Edits to a minibinder against a bacterial SnoaL-like domain-containing protein

Target, a SnoaL-like domain-containing protein: MSNTPSAVDLLRRSLDTFLAKDMKAWTDLCADDVVAEFPFAPEGAPARIEGRGALFDYLRGYPDVIDVREIPAVRIYPTDDENVAIAEWSVKGGVVSNGNPYNMSYATFVTFRDGLIVNYREYWNPQVFLNALAGTNF

Starting binder: SRQQRIAELEQELLALFFDMIGMPARVKSLRAGEPFPDVGSEEDRARAIKETAAALKRDNRRAKEVDRELARLQ

Backbone model:
């Protein structure tokens, strides 16, 4: 009988670090060779990031621009691959500089290896991001 | 077409936002003395700060131009 947390458990725990705005803690949950993929990323934005260091550099500035206050909805699904779980989840918050509302929904497919995230594929809506950041001076 | 131009400008604006999103934090961290793989000396650090700040100013300026043109087309 295994005492190892399930992929569902691991994915659910990872969301706590995201709400805490601790991007280093989140990337510490990743394997060194993690690959993050963003299939709906628009041209000019990264659709694929390889490596834990590069992923942290991508994420570290996010909380200074977007203040995520809540994760109002989370549903996490197991799959027939014990190492893969899927989350449907959302965030609610605002743009730090101007207070514009930011309400994003995600579909996120996470693959684990030895309890660490090795692949992170996240679908997000670029139009939501564009509308929230309209008029922002960074 | 007008619709094609709007789509192109929106794509550019998104790319600018993604280019800029990490720059303020990078400048803040560089000024605080935090280590970065691409910064091996204090001369490197000063150059990285100057380059990042200049890129941020350039991108903010372009984003404002794009916003104005989108408003005019919509």
């Amino acid at each position: 009988m295994s005492n190892t947390p399930s992929a569902v458990d691991l994915l659910r725990r990872s969301l706590d670090t995201f709400l805490a705005k601790d991007m280093k803690a989140w990337t510490d949950l990743c394997a060194d060779d993690v690959v993050a993929e963003f299939p709906f990323a628009p041209e000019g934005a990264p659709a694929r990031i390889e490596g834990r260091g590069a992923l942290f550099d991508y994420l570290r500035g996010y909380p200074d621009v977007i203040d995520v206050r809540e994760i109002p909805a989370v549903r996490i699904y197991p799959t027939d691959d014990e190492n893969v779980a899927i989350a449907e989840w959302s965030v609610k918050g605002g743009v730090v500089s101007n207070g514009n509302p930011y309400n994003m929904s995600y579909a996120t497919f996470v693959t684990f290896r030895d309890g660490l995230i090795v692949n992170y594929r996240e679908y997000w809506n670029p139009q939501v991001f564009l509308n929230a950041l309209a008029g922002t001076n960074f | 077409s007008r619709q094609q131009r709007i789509a192109e400008l929106e794509q550019e604006l998104l790319a600018l936002f993604f280019d800029m999103i990490g720059m303020p934090a990078r400048v803040k961290s560089l000024r605080a003395g935090e280590p970065f793989p691409d910064v091996g000396s204090e001369e490197d650090r000063a150059r990285a700060i100057k380059e990042t700040a200049a890129a941020l100013k350039r991108d903010n300026r372009r984003a404002k131009e794009v916003d104005r043109e989108l408003a005019r087309l919509q």

All structures and outcomes described here were computed, and none was confirmed by experiment.

1. Changing the binder from F to M at position 18 and I to F at position 21 gave higher predicted affinity, and this design became the incumbent. Both positions lay in helix 1. M18 kept target A45, W124 and F129 and exchanged Y58 for G44, while F21 kept target Y62, V65 and F129 but lost F138. Both side chains remained hydrophobic, and their contributions could not be separated here.

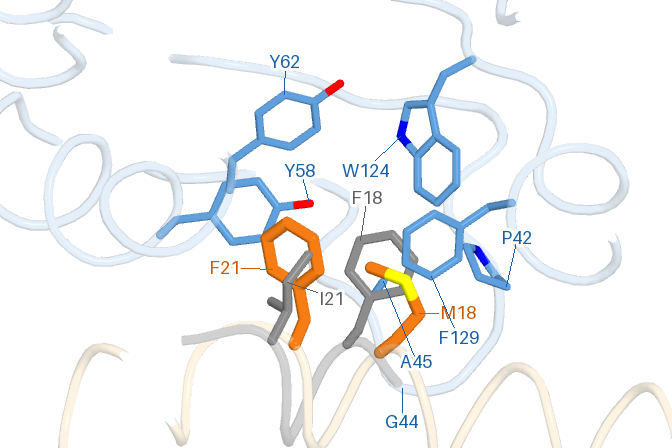
F to M at position 18 and I to F at position 21 (old side chains gray, new orange), with target Y58, Y62, W124 and F129 (blue). These views use one predicted model apiece and draw its polar contacts as dashes; the discussion ignores those that don't recur across predictions.

2. F to I at position 21, with K to A at position 64, left predicted affinity about the same, and the incumbent stayed. I21 traded target Y62 for F138, and A64 in helix 2 gave up a marginal contact with target N137. Binder L14 and F17 gained target F129 and A134, respectively, which may have offset the losses.

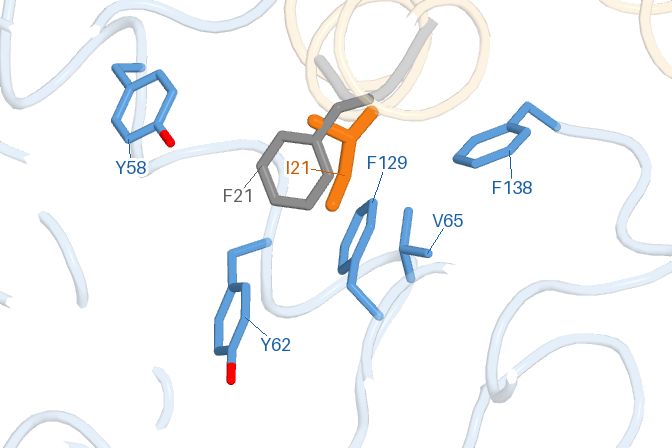
F to I at position 21, with target Y62, V65, F129 and F138.

3. L to F at position 56 and D to H at position 67, both in helix 2, ranked far worse and were discarded. L56 had rested against target F138, and D67 had grazed target G135. The edited binder could not be placed reliably on the target, so no new contacts were available to explain the drop.

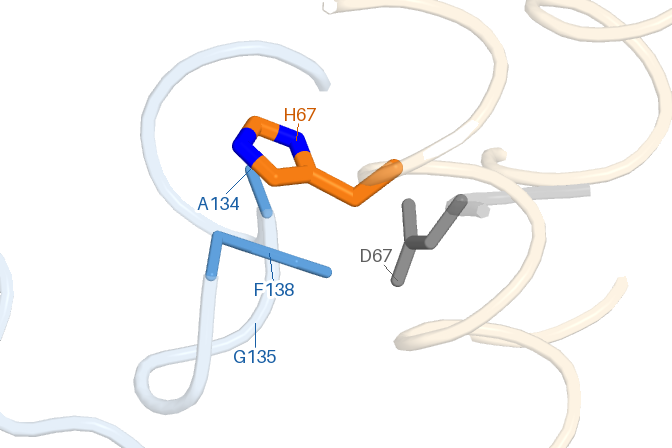
D to H at position 67, with target A134, G135 and F138.

4. L to G at position 14 was expected to reduce affinity greatly and was not kept. The leucine had packed against target P42, P126 and L130, whereas glycine only brushed E43, F129 and L130. Removing the side chain probably left a hydrophobic patch uncovered, and glycine may also have destabilized helix 1.

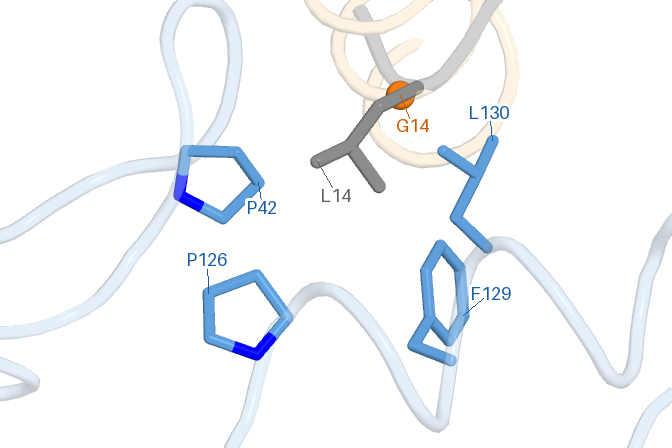
L to G at position 14, with target P42, P126, F129 and L130.

5. F to L at position 17 outperformed the incumbent in silico and was carried forward. This helix 1 residue kept target L133 and F138 and shifted from L130 to F129. Binder L14 also gained target F129, and binder F21 reached target I66. The smaller side chain may have let its neighbors settle more closely against the target.

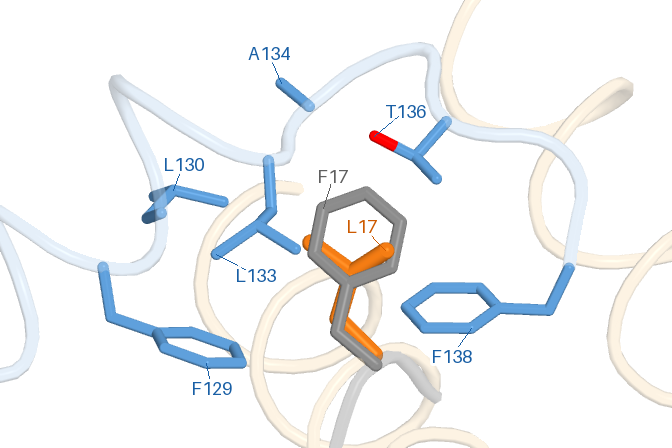
F to L at position 17, with target F129, L130, L133 and F138.

6. L to P at position 56, with D to E at position 67, was computed to be strongly unfavorable and was dropped. E67 retained the incumbent's hydrogen bond to the target G135 backbone. P56 nearly lost target F138, and binder P24 and N60 stopped packing against that ring, suggesting that proline distorted helix 2. New polar links from binder K28 and S29 to target D64 and D57, respectively, did not compensate.

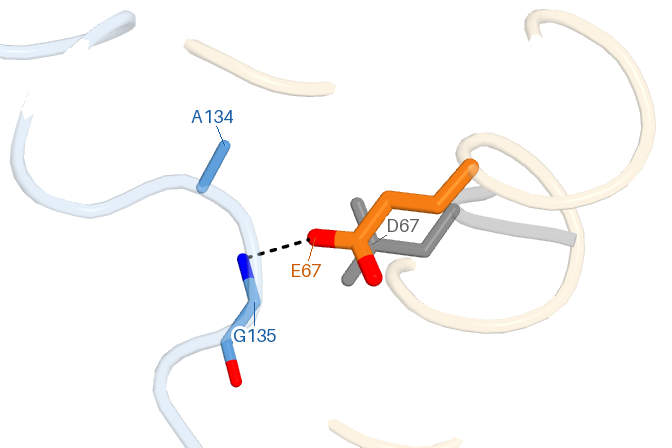
D to E at position 67, with target A134 and G135.

7. Alone, D to E at position 67 ranked about level with the incumbent, which was retained. Either acidic side chain hydrogen-bonded to the backbone of target G135. This pointed to the proline as the source of the loss in design 6.

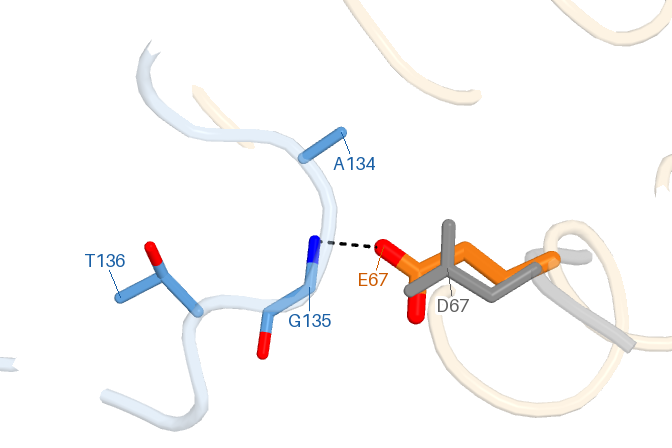
D to E at position 67, with target A134, G135 and T136.

8. Predicted affinity was lower with L to F at position 17 and F to I at position 21, and neither reversion was kept. F17 exchanged target F129 for L130, and I21 exchanged target I66 for F138. Contacts with target E43, G44 and G135 were lost elsewhere. The result agreed with design 5, although the share owed to position 21 was unresolved.

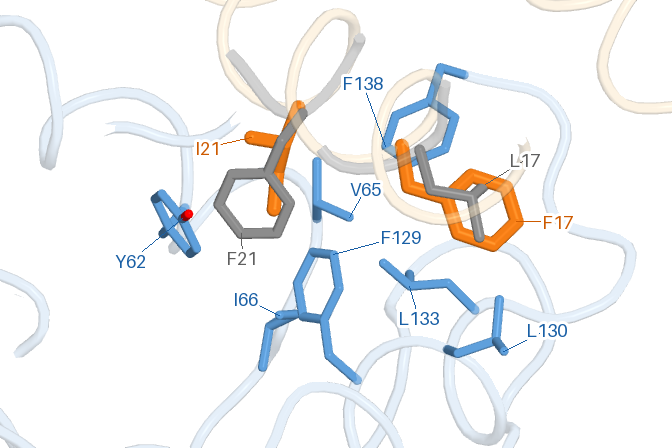
L to F at position 17 and F to I at position 21, with target I66, F129, L130 and F138.

9. M to F at position 18 underperformed in silico, so methionine stayed. The ring reached target P46 and Y58 but left G44, while binder A15 lost target E43 and binder L17 lost target F129. In this background, flexible methionine may have accommodated neighboring contacts better than a rigid ring.

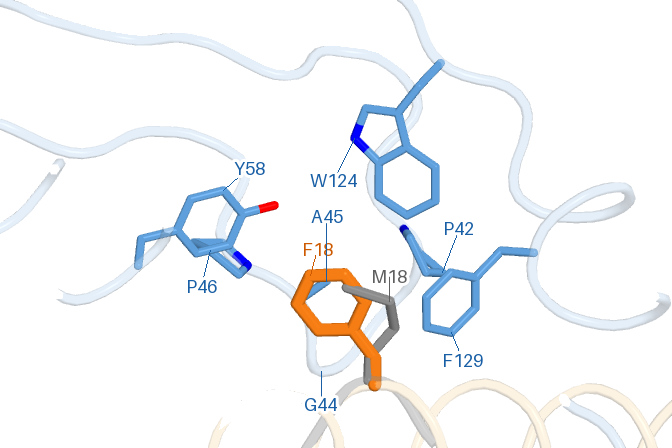
M to F at position 18, with target G44, P46, Y58, W124 and F129.

10. L to Y at position 14, with S to K at position 29, gave much lower predicted affinity and was rejected. Y14 hydrogen-bonded to target Q127 and kept L130, but lost P42, P126 and F129. Further along helix 1, K29 lay against target R60, which serine had only grazed, and formed a salt bridge with target D64. The polar gains apparently could not replace the hydrophobic packing.

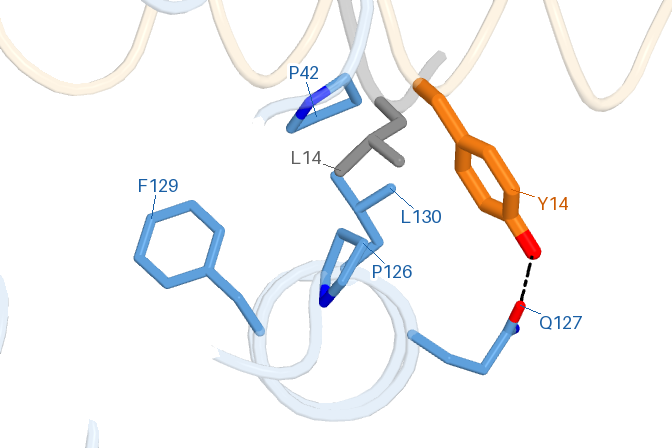
L to Y at position 14, with target P42, P126, Q127 and L130.

11. P to L at position 37, in the binder's loop, was expected to enhance affinity and entered the incumbent. Proline had scarcely reached target D57. Leucine packed against target G53 and A54, and its backbone hydrogen-bonded to D57. Replacing proline frees a backbone NH and relaxes the chain's geometry, either of which may have allowed that bond.

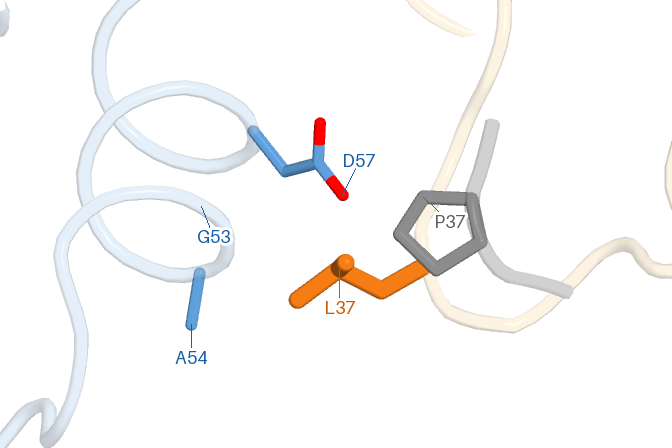
P to L at position 37, with target G53, A54 and D57.

12. M to Q at position 18 ranked worse and was set aside. Both residues touched target P42, G44, A45, W124 and F129, so the contacts alone did not explain the difference. A plausible cause was the cost of burying a polar amide against this largely nonpolar surface.

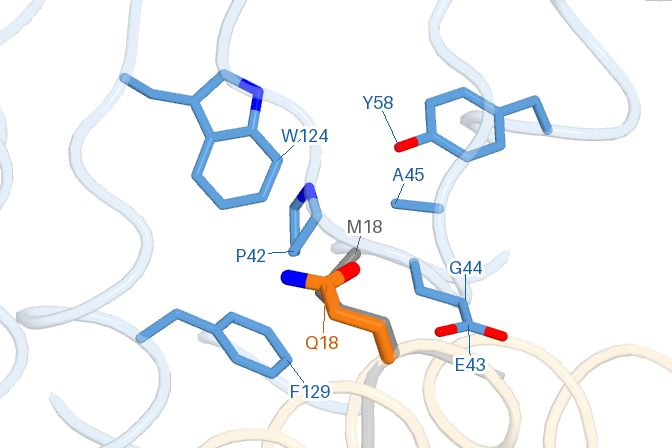
M to Q at position 18, with target P42, A45, W124 and F129.

13. F to Q at position 36 was computed to be unfavorable, and the incumbent stood. This loop phenylalanine had lain against target D57 and R60, which glutamine hardly reached, and binder A25 also lost target G61. Charged side chains offer packing surface too, and a broad ring probably covered it better.

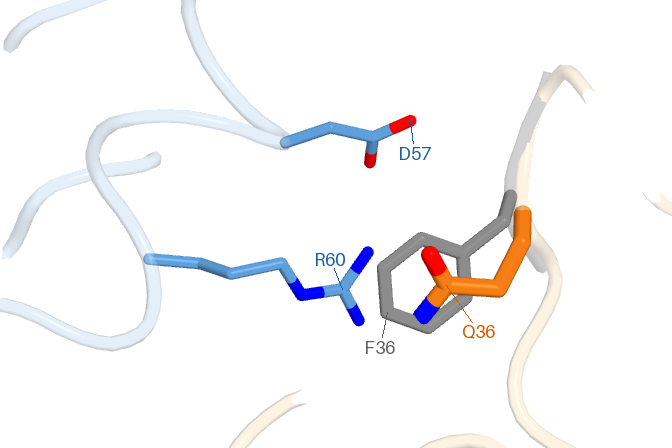
F to Q at position 36, with target D57 and R60.

14. Together, L to F at position 17 and M to F at position 18 were computed to be roughly neutral and were not adopted. F17 lost target F129 but gained L130 and A134, while F18 kept all of methionine's partners and added target P126. Each phenylalanine had ranked below its alternative when compared singly (designs 5 and 9), so the effects seemed to depend on context, perhaps on each other or on binder L37.

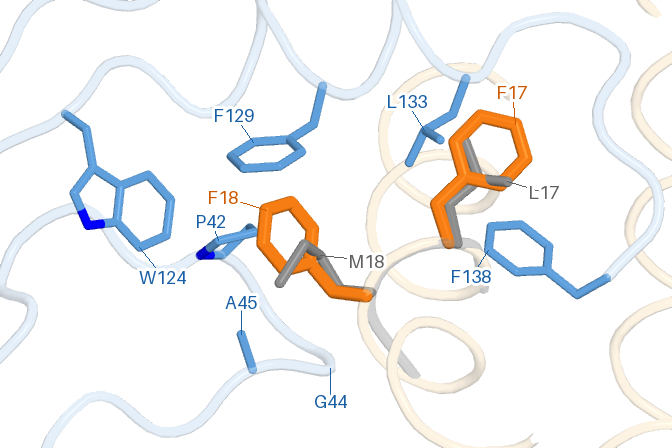
L to F at position 17 and M to F at position 18, with target P42, W124, F129, L133 and F138.

15. L to Y at position 14, with D to T at position 67, underperformed severely in silico and was discarded. Y14 again gave up target P42, P126 and F129 while hydrogen-bonding to Q127, and T67 lost the bond to target G135. The resemblance to design 10 suggested that tyrosine fitted the leucine's site poorly, although it was never tested alone.

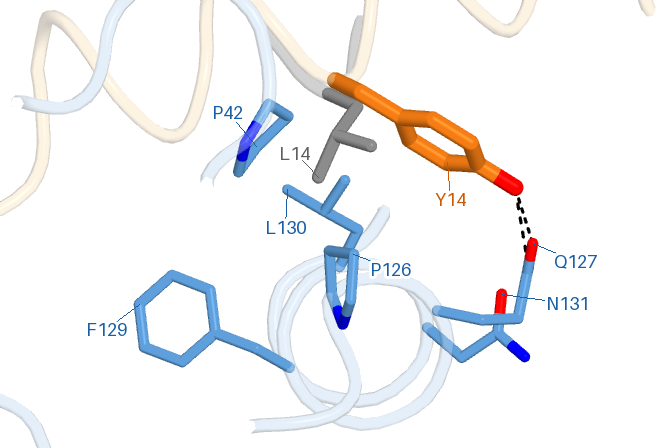
L to Y at position 14, with target P42, P126, Q127, F129 and L130.

16. F to M at position 21 and L to F at position 56 lowered predicted affinity and were not retained. M21 held target V65 and F129 but lost Y62 and I66. F56 still touched target F138, but binder P24 lost that residue and binder N60 lost target N137. Reduced packing at position 21, crowding at position 56, or both could have been responsible.

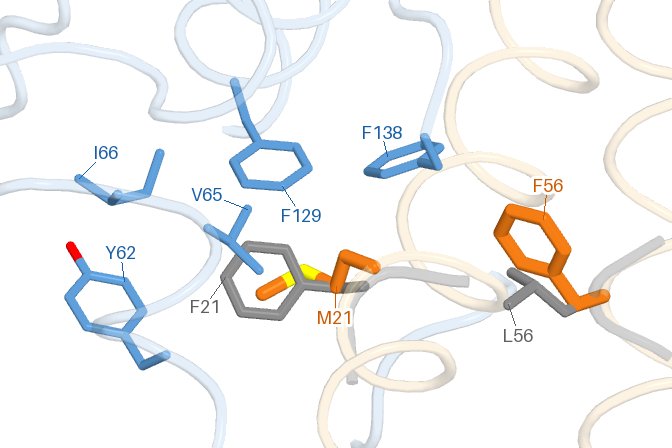
F to M at position 21 and L to F at position 56, with target Y62, V65, I66, F129 and F138.

Design 11 was the best overall and ranked far better than the start, with a confidently predicted interface. It carried F to L at position 17, F to M at position 18, I to F at position 21 and P to L at position 37.

Final binder: SRQQRIAELEQELLALLMDMFGMPARVKSLRAGEPFLDVGSEEDRARAIKETAAALKRDNRRAKEVDRELARLQ

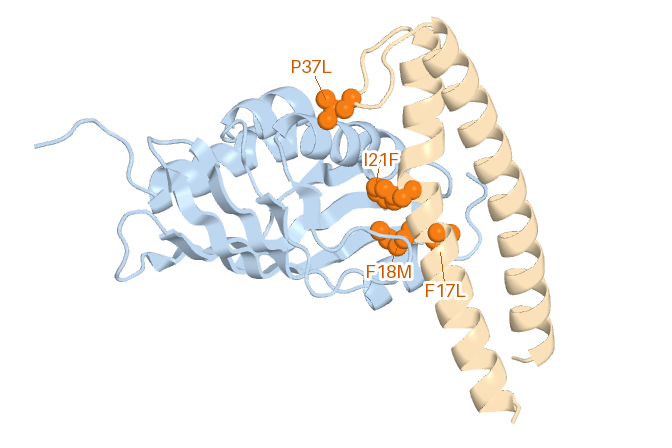
The final complex, with the target pale blue, the binder pale orange and side chains that differ from the start as orange spheres.

The predictions favored a hydrophobic face on binder helix 1, gathered around target F129. Leucine suited position 14, against target P42, P126 and L130. Leucine at 17 and methionine at 18 each outranked phenylalanine singly, although paired phenylalanines were tolerated. Phenylalanine at 21 covered target Y62, V65 and I66, but its advantage was never isolated, and one design with isoleucine ranked about the same.

In the binder's loop, the predictions favored an aromatic ring at 36 against target D57 and R60, and leucine at 37 with a backbone hydrogen bond to D57. In helix 2, they supported keeping leucine at 56 against target F138, while either acidic residue served at 67. They disfavored glycine at 14 and glutamine at 18 or 36 and, on evidence from paired edits, tyrosine at 14 and proline or possibly phenylalanine at 56. Added hydrogen bonds and salt bridges did not rescue predicted affinity where central hydrophobic packing was lost.